The target was elongation factor Tu from Variovorax sp., possibly a single domain of it: MLTTLTTDTVVPDIVVELRLLPTSRGGRMSPIRRGEYRAVFGVEGQYFSCRLFVSMPDGMAPGEVAHFGVQFLVPQVALPFFGVGTRFTLWDHRTIGRGVVLGVPGR

The starting binder was a nanobody, numbered here sequentially along its chain: DVQLVESGGGSVQAGGSLRLSCAASGKSLSDYAMGWFRQAPGKEREGVAAGSSLVGRTYYADSVKGRFTVSLDNAENTVYLQMNSLKPEDTALYYCAAGGVFSGREAIEEYYAYWGQGTQVTVSS

Modelled complex:
């Protein structure tokens, strides 16, 4: 099921599909809580700080797949690394998920 | 926005130690990649060290590796640069910087959006 981030006043830098690793494969021990989540995406040995919003009432559990709008802390530096189809890792001291860029709004 | 203020600079004899501090206001430093840069008179500014607590990694330039250590105190929202075994060639104006991108292979100025005003370190023979 495609989940669209709906924000009337905020255009995300990219739209992604994000897949959390299961706990058994090194993913998180608990869900990412509902609300703003500070994230780090890895591409080509570079690590990009960003934010996304978990709207699911129970958060996003290990092993789940969801779609997010993402805002980078420094988008002018990050955007050249993230085109449609770019694969990336989600980091918290280690890889805890993987994703792919679905869209780059305004581009 | 993040406002950064360096302190702890000064004069020291070769072989000595200094600890630089970089206090932040506005935002938590734990969300950012933190970098230390230095500029000696007549030279280009160079990256010295960088770290990201979310990635769990640090970077050090070869010229300082083993002598300098970066650390973060979340409670004080302050990043430190511990400088040991100082040499005259470490003399420079030292800058703290915060950014949204971390590289484990070098400290890249263009990755840092917020900068302090610098603190002078002078190492005499």
């Amino acid at each position: 099921m495609l989940t669209t981030l709906t924000t009337d006043t905020v255009v995300p830098d990219i739209v992604v599909e994000l897949r959390l690793l299961p706990t058994s494969r090194g993913g998180r021990m608990s869900p990412i809580r509902r609300g703003e989540y500070r994230a780090v995406f890895g591409v080509e040995g570079q690590y990009f700080s960003c934010r996304l919003f978990v709207s699911m009432p129970d958060g996003m559990a290990p092993g789940e797949v969801a779609h997010f709008g993402v805002q980078f802390l420094v988008p002018q530096v990050a955007l050249p690394f993230f085109g449609v189809g770019t694969r990336f890792t989600l980091w918290d001291h280690r890889t805890i998920g993987r994703g792919v860029v679905l869209g780059v709004p305004g581009r | 926005d993040v406002q950064l203020v360096e302190s702890g600079g000064g004069s020291v004899q070769a072989g000595g130690s200094l600890r630089l501090s970089c206090a932040a206001s506005g935002k938590s430093l734990s969300d950012y990649a933190m970098g230390w840069f230095r500029q000696a008179p007549g030279k280009e500014r160079e990256g010295v060290a960088a770290g990201s607590s979310l990635v769990g990694r640090t970077y050090y330039a070869d010229s300082v590796k083993g002598r300098f250590t970066v650390s973060l105190d979340n409670a004080e929202n302050t990043v430190y640069l511990q400088m040991n075994s100082l040499k005259p060639e470490d003399t420079a104006l030292y800058y703290c910087a915060a950014g949204g991108v971390f590289s484990g292979r070098e400290a890249i100025e263009e990755y840092y959006a917020y900068w302090g005003q610098g603190t002078q370190v002078t190492v005499s023979s």

The site centred on the target's strand residues Tyr47, Phe48 and Ser49, with Arg38, Val40, Leu73, Val77 and His93 around them. The binder's CDR3 formed backbone hydrogen bonds with Tyr47 and Ser49, CDR2 reached His93, and CDR1 lay against Arg38 and Leu73. All structures and binding changes described here were computed, not observed in experiments.

With the starting design as the template, S103F was predicted to bind far worse. The binder's Ser103, in CDR3, had only grazed the target's Gly45 and Gln46, and the mutant had no reliable pose. A large hydrophobic ring may be hard to accommodate beside this polar edge.

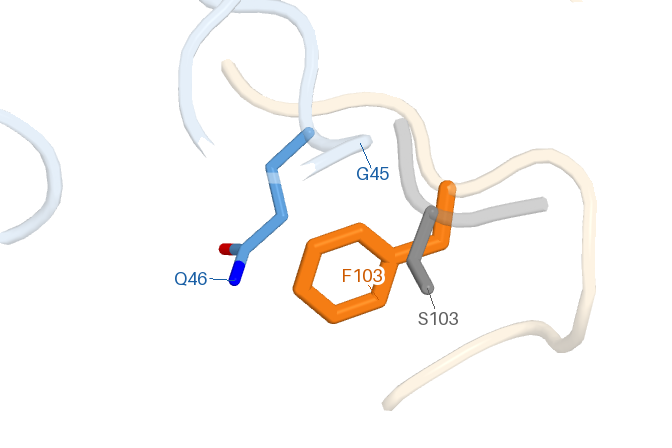
S103F beside the target's Gly45 and Gln46, with the old side chain gray, the new one orange and target residues blue. Throughout, dashed lines are the polar contacts of just the one model drawn; some don't hold up in repeat predictions, and the text doesn't count them.

S30T left predicted binding about the same and was not kept. Neither serine nor threonine at this CDR1 position touched the target consistently. Elsewhere, the binder's Asp31 gained a backbone hydrogen bond to the target's Ser49, and its Arg57 met the target's Trp91, without evident benefit.

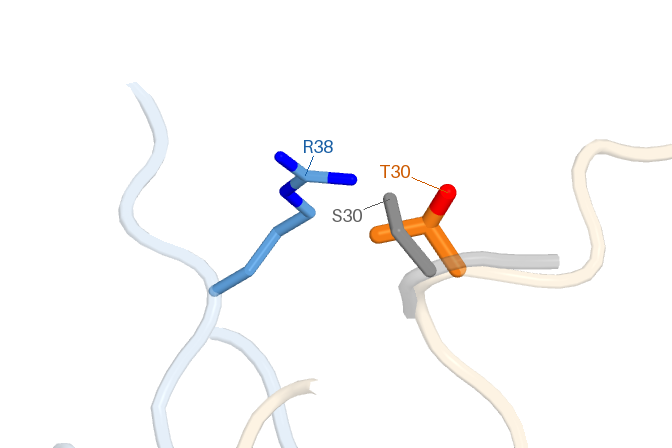
S30T with the target's Arg38.

Predicted binding was far worse with F102V. In CDR3, Phe102 had rested against the target's Tyr47 while their backbones hydrogen bonded. The valine design could not be placed with confidence, suggesting that a short, branched side chain was a poor substitute for the ring.

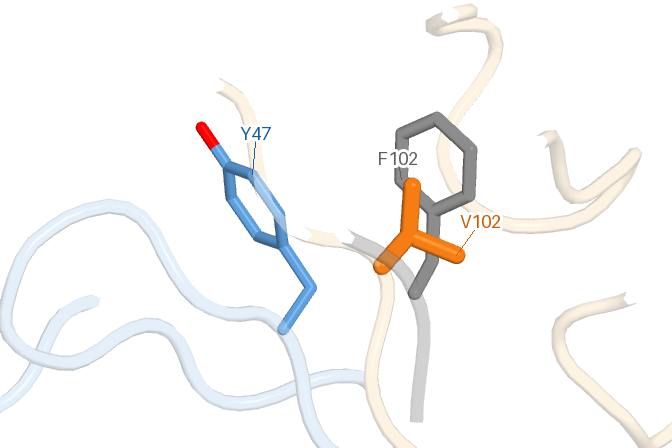
F102V with the target's Tyr47.

V55R, in CDR2, was predicted to bind far worse. Val55 had given the target's Tyr47 a compact nonpolar neighbour. Arginine is long and costly to shield from water, a possible cause, although the mutant's pose was too uncertain to confirm it.

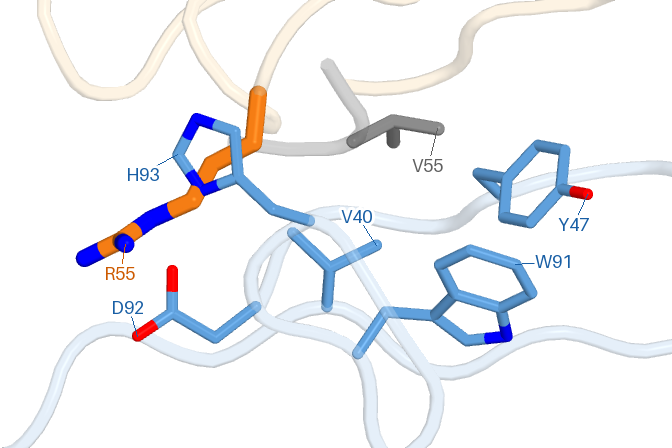
V55R laid onto the earlier design's pose, with the target's Val40, Tyr47, Trp91, Asp92 and His93.

G56Y made predicted binding worse. The binder's Gly56 had brushed the target's His93, and no dependable pose emerged with tyrosine. CDR2 may need glycine's small size or backbone freedom here.

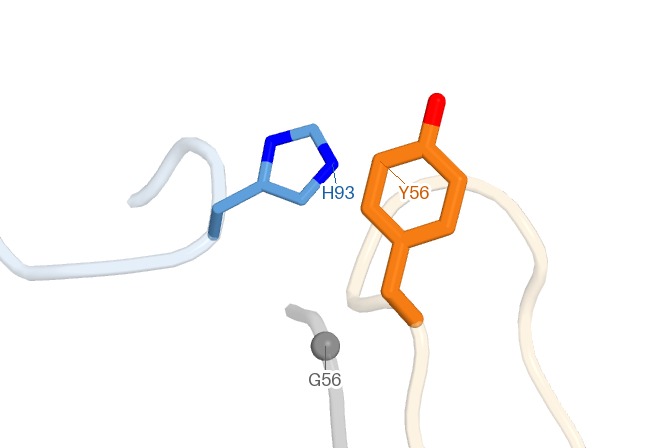
G56Y with the target's His93.

S103Q was predicted to bind worse, and its position on the target was uncertain. Glutamine was less damaging than phenylalanine, but both are larger than serine, so the binder probably had little room near the target's Gly45 and Gln46.

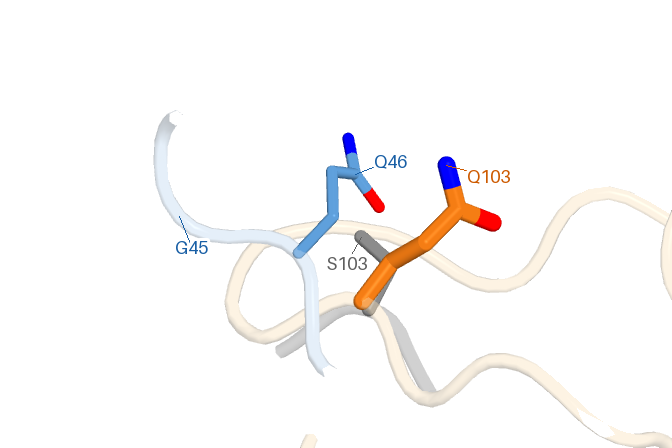
S103Q with the target's Gly45 and Gln46.

D31Y was predicted to bind far better and became the template. In CDR1, Asp31 had lain against the target's Arg38 and formed a salt bridge with it. Tyr31 gave up that charge pairing but packed against Arg38, Ser49 and Cys50, hydrogen bonding through its own backbone to Ser49 and also to the backbone of Cys50. A broad ring with a polar tip probably suited this surface better than an exposed salt bridge did. Elsewhere, the binder's Lys27, Arg57 and Glu110 gained contacts with the target's Arg38, Tyr47 and Val77 respectively, while its Tyr111 lost a hydrogen bond to the target's Gln46.

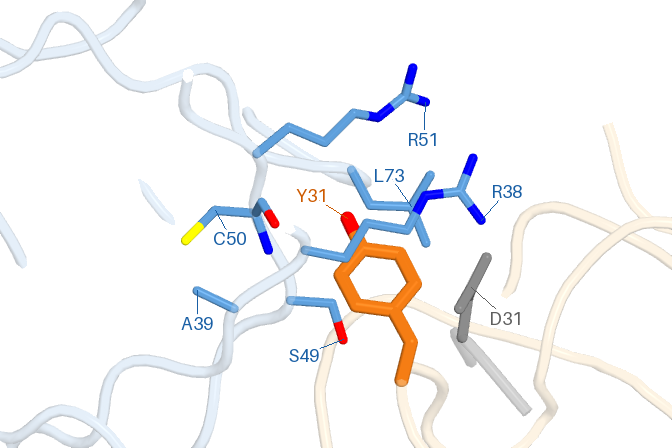
D31Y with the target's Arg38, Ala39, Ser49, Cys50, Arg51 and Leu73.

Added to that template, F102H improved predicted binding and was carried forward. His102 retained phenylalanine's packing and backbone bond with the target's Tyr47, and added contact with Val40 and a hydrogen bond to Ser49. Histidine apparently served both needs of this spot, a flat face and a polar edge. The binder's Arg57 traded its hydrogen bond to Tyr47 for packing against it and a bond to the target's Gly45 backbone. The binder's Ala113 reached the target's Leu73, while its Ser103 and Glu110 lost their contacts with Gln46 and Val77.

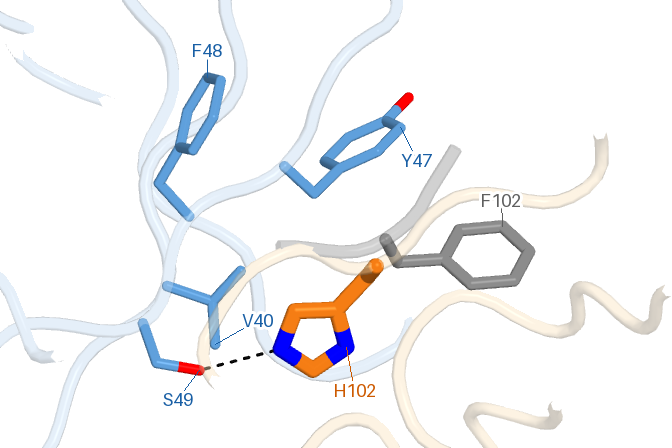
F102H with the target's Val40, Tyr47, Phe48 and Ser49.

On the D31Y/F102H template, R57W was predicted to bind far worse. Tryptophan at this CDR2 position found no lasting contact to replace arginine's with the target's Gly45 and Tyr47. The binder's Leu54 also lost its backbone bond to the target's His93, although Ser103 in CDR3 regained its bond to Gln46. Arginine's reach and flexible hydrogen-bonding end probably mattered more than bulk.

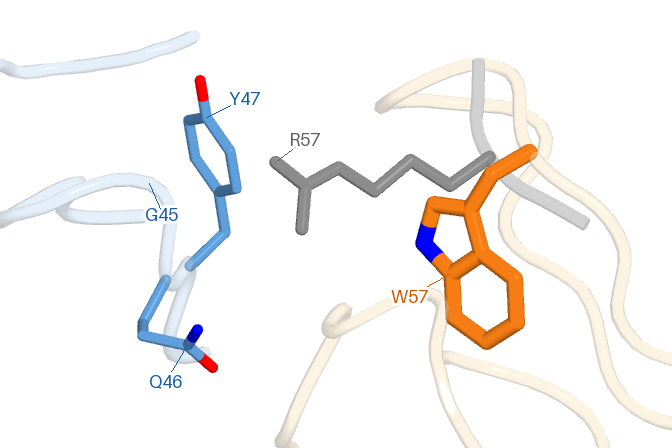
R57W with the target's Gly45, Gln46 and Tyr47.

G100W gave far worse predicted binding. Gly100, in CDR3, had paired its backbone with that of the target's Ser49. No trustworthy pose was found with tryptophan, perhaps because such a close approach leaves no space for a side chain.

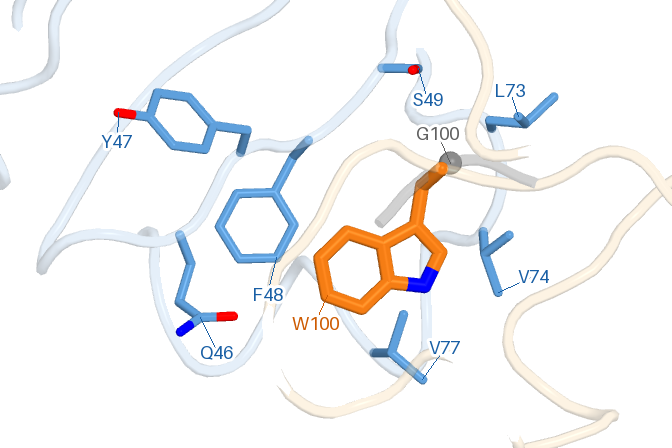
G100W with the target's Gln46, Tyr47, Phe48, Ser49, Leu73, Val74 and Val77.

H102L was predicted to bind far worse. The binder's Leu102 still touched the target's Val40 and Tyr47 and kept the backbone bond, but its side chain could not hydrogen bond to Ser49. In CDR2, Arg57 lost its contacts and Leu54 its backbone bond to His93, while Ser103 in CDR3 bonded to Gln46. Since phenylalanine had also lacked the Ser49 bond, the leucine and valine results together suggested that ring shape mattered as well as polarity.

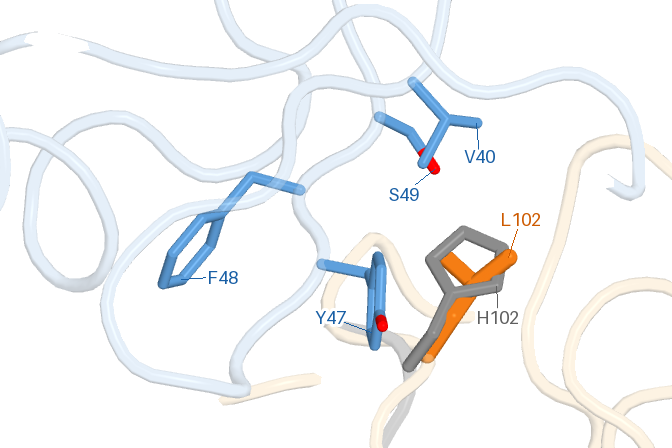
H102L with the target's Val40, Tyr47, Phe48 and Ser49.

With G100L, predicted binding was far worse and the pose unresolved. Leucine is much smaller than tryptophan, so the result reinforced the inference that the binder needed glycine to pair with the target's Ser49.

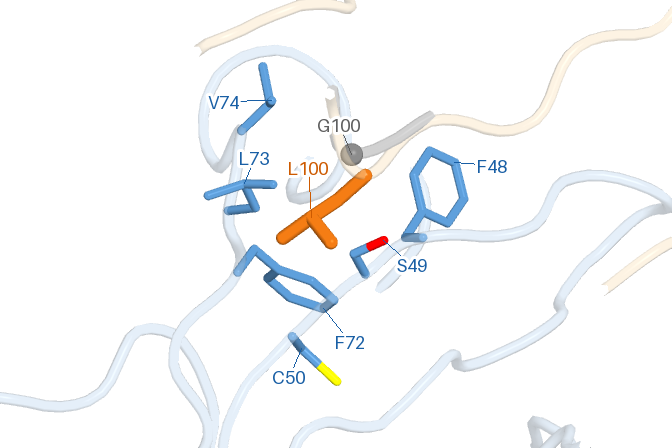
G100L laid onto the earlier design's pose, with the target's Phe48, Ser49, Cys50, Phe72, Leu73 and Val74.

Y111S, in CDR3, was predicted to bind far worse. Tyr111 had covered the target's Val77, whereas serine hardly reached Val74 or Val77. The binder's Tyr31 also lost contact with the target's Ala39. Shortening the side chain probably left a hydrophobic patch exposed.

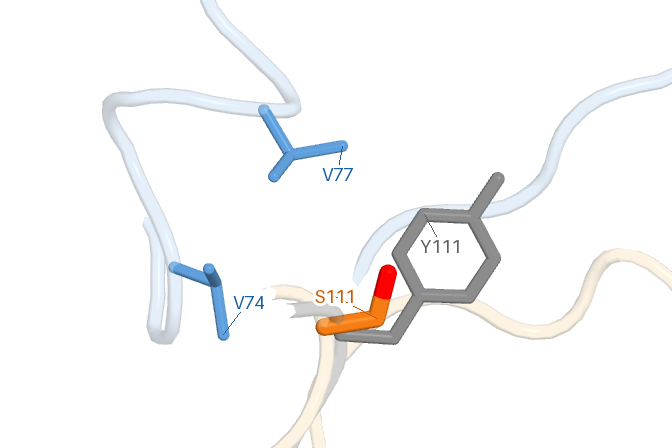
Y111S with the target's Val74 and Val77.

L54Y worsened predicted binding. In CDR2, Leu54 had packed against the target's Asp92 and His93 and shared a backbone hydrogen bond with His93. Tyr54 lay against Val40, Tyr47 and Trp91 instead, without that bond. The binder's Arg57 lost its contacts, and its His102 lost touch with Val40. The larger ring seemed to gain packing at the expense of the loop's existing fit.

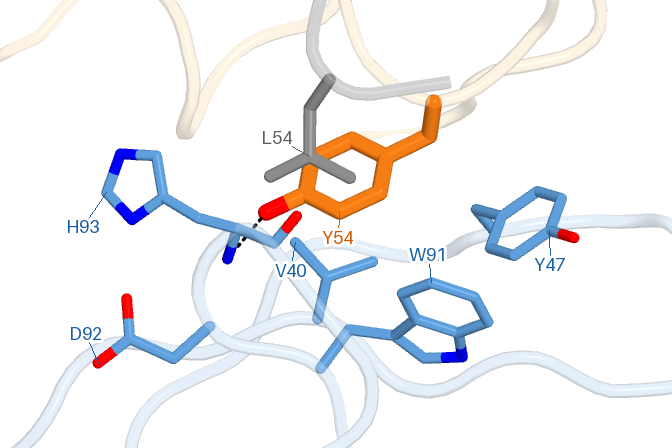
L54Y with the old binder laid onto the new pose, showing the target's Val40, Tyr47, Trp91, Asp92 and His93.

The Y111T design was predicted to bind far worse. Threonine still touched the target's Val77, but the binder's Arg57 lost its hold on Gly45 and Tyr47. The local contacts did not explain so large a drop, though both threonine and serine offer much less surface than tyrosine.

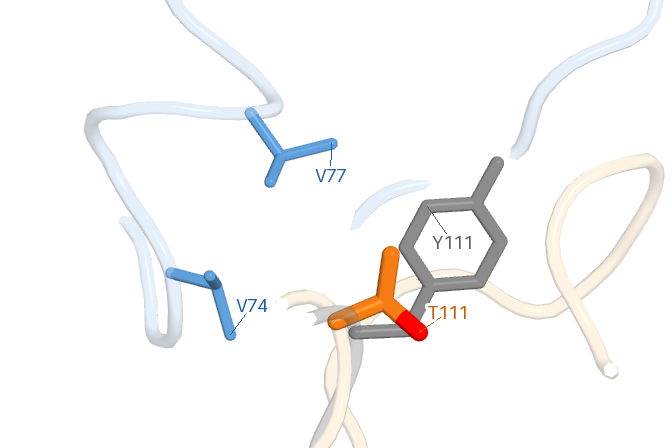
Y111T with the target's Val74 and Val77.

L54T was predicted to bind better and joined the template. The binder's Thr54 gave up leucine's packing against the target's Asp92 and His93, but kept the backbone pairing and added a side-chain hydrogen bond to the His93 backbone. Taken with the tyrosine result, this suggested that the target's loop favoured a short polar partner over more bulk.

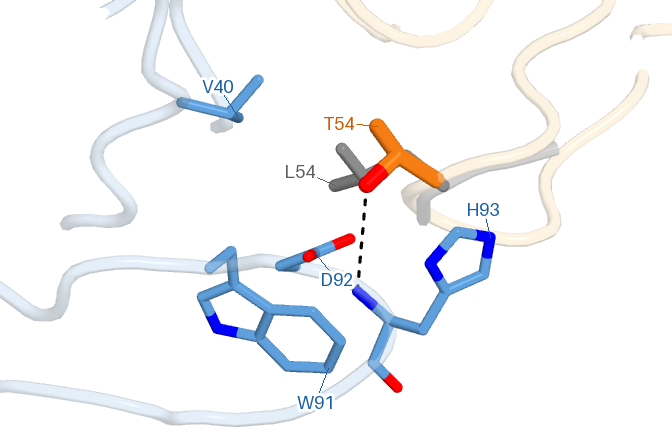
L54T with the target's Val40, Trp91, Asp92 and His93.

On the D31Y/L54T/F102H template, S53G made no appreciable difference to predicted binding and was not adopted. Ser53, in CDR2, had hydrogen bonded through its backbone to the target's His93, which glycine only skimmed. That bond apparently contributed little.

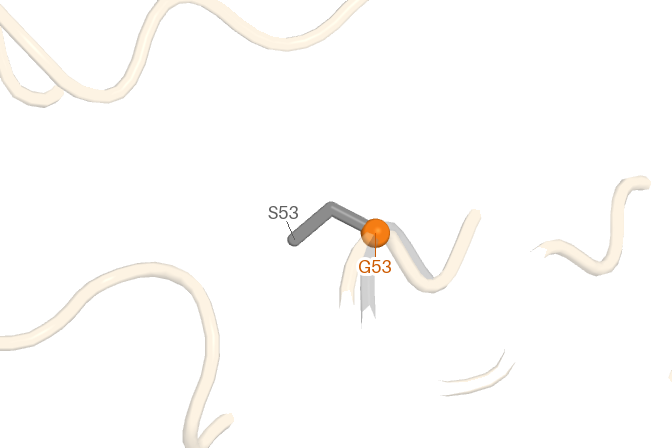
S53G, with no target residue close enough to be drawn.

G99D was predicted to bind far worse. In CDR3, Gly99 had made only glancing contact with the target's Ser49 and Leu73. Asp99 formed a salt bridge with Arg38, hydrogen bonded to Ser49 and packed against Leu73, while the binder's Thr54 lost its side-chain bond to His93. The new contacts did not account for the outcome. Burying a charge beside leucine, or restricting the loop's backbone, may have cost more than they returned.

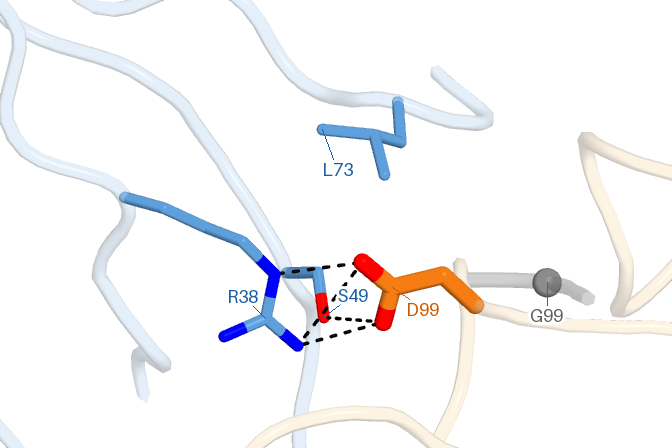
G99D with the target's Arg38, Ser49 and Leu73.

The best design overall was D31Y/L54T/F102H, which had a confidently modelled interface and was predicted to bind far better than the starting nanobody: DVQLVESGGGSVQAGGSLRLSCAASGKSLSYYAMGWFRQAPGKEREGVAAGSSTVGRTYYADSVKGRFTVSLDNAENTVYLQMNSLKPEDTALYYCAAGGVHSGREAIEEYYAYWGQGTQVTVSS

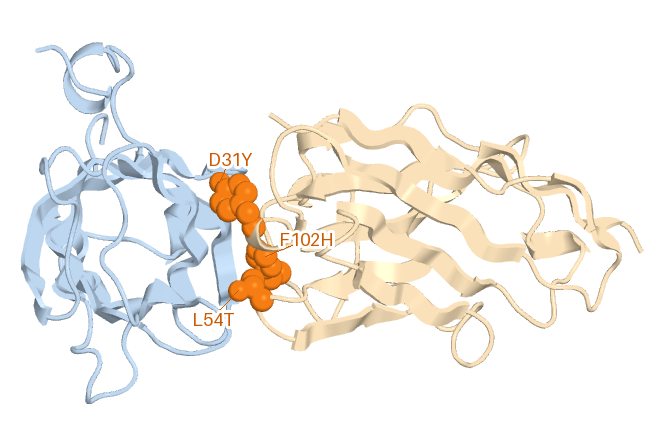
The whole final complex, with the target pale blue, the binder pale orange and side chains that differ from the start as orange spheres.

For this target, the predictions favoured close backbone pairing with its Tyr47 and Ser49, supported by rings able to hydrogen bond. On the binder, that meant glycine at 100, histidine at 102, and tyrosine at 31 across the target's Arg38, Ser49 and Cys50. CDR2 did best with a short polar threonine at 54 facing the target's His93, a compact valine at 55 against Tyr47, and arginine at 57 reaching Gly45. The target's Val77 favoured the broad cover of a tyrosine at binder position 111. The binder's Val101, against Phe48 and Val77, and its Tyr32, against Leu73, also stayed in the interface but were never varied.

The predictions argued against replacing the binder's glycines at 56, 99 and 100, enlarging Ser103, putting bulky rings at 54 or 57 or arginine at 55, and removing the rings at 102 and 111. The small changes at 30 and 53 were neutral. Salt bridges to the target's Arg38 were a poor guide: predicted binding was far better in the design that gave one up and far worse in the design that added one.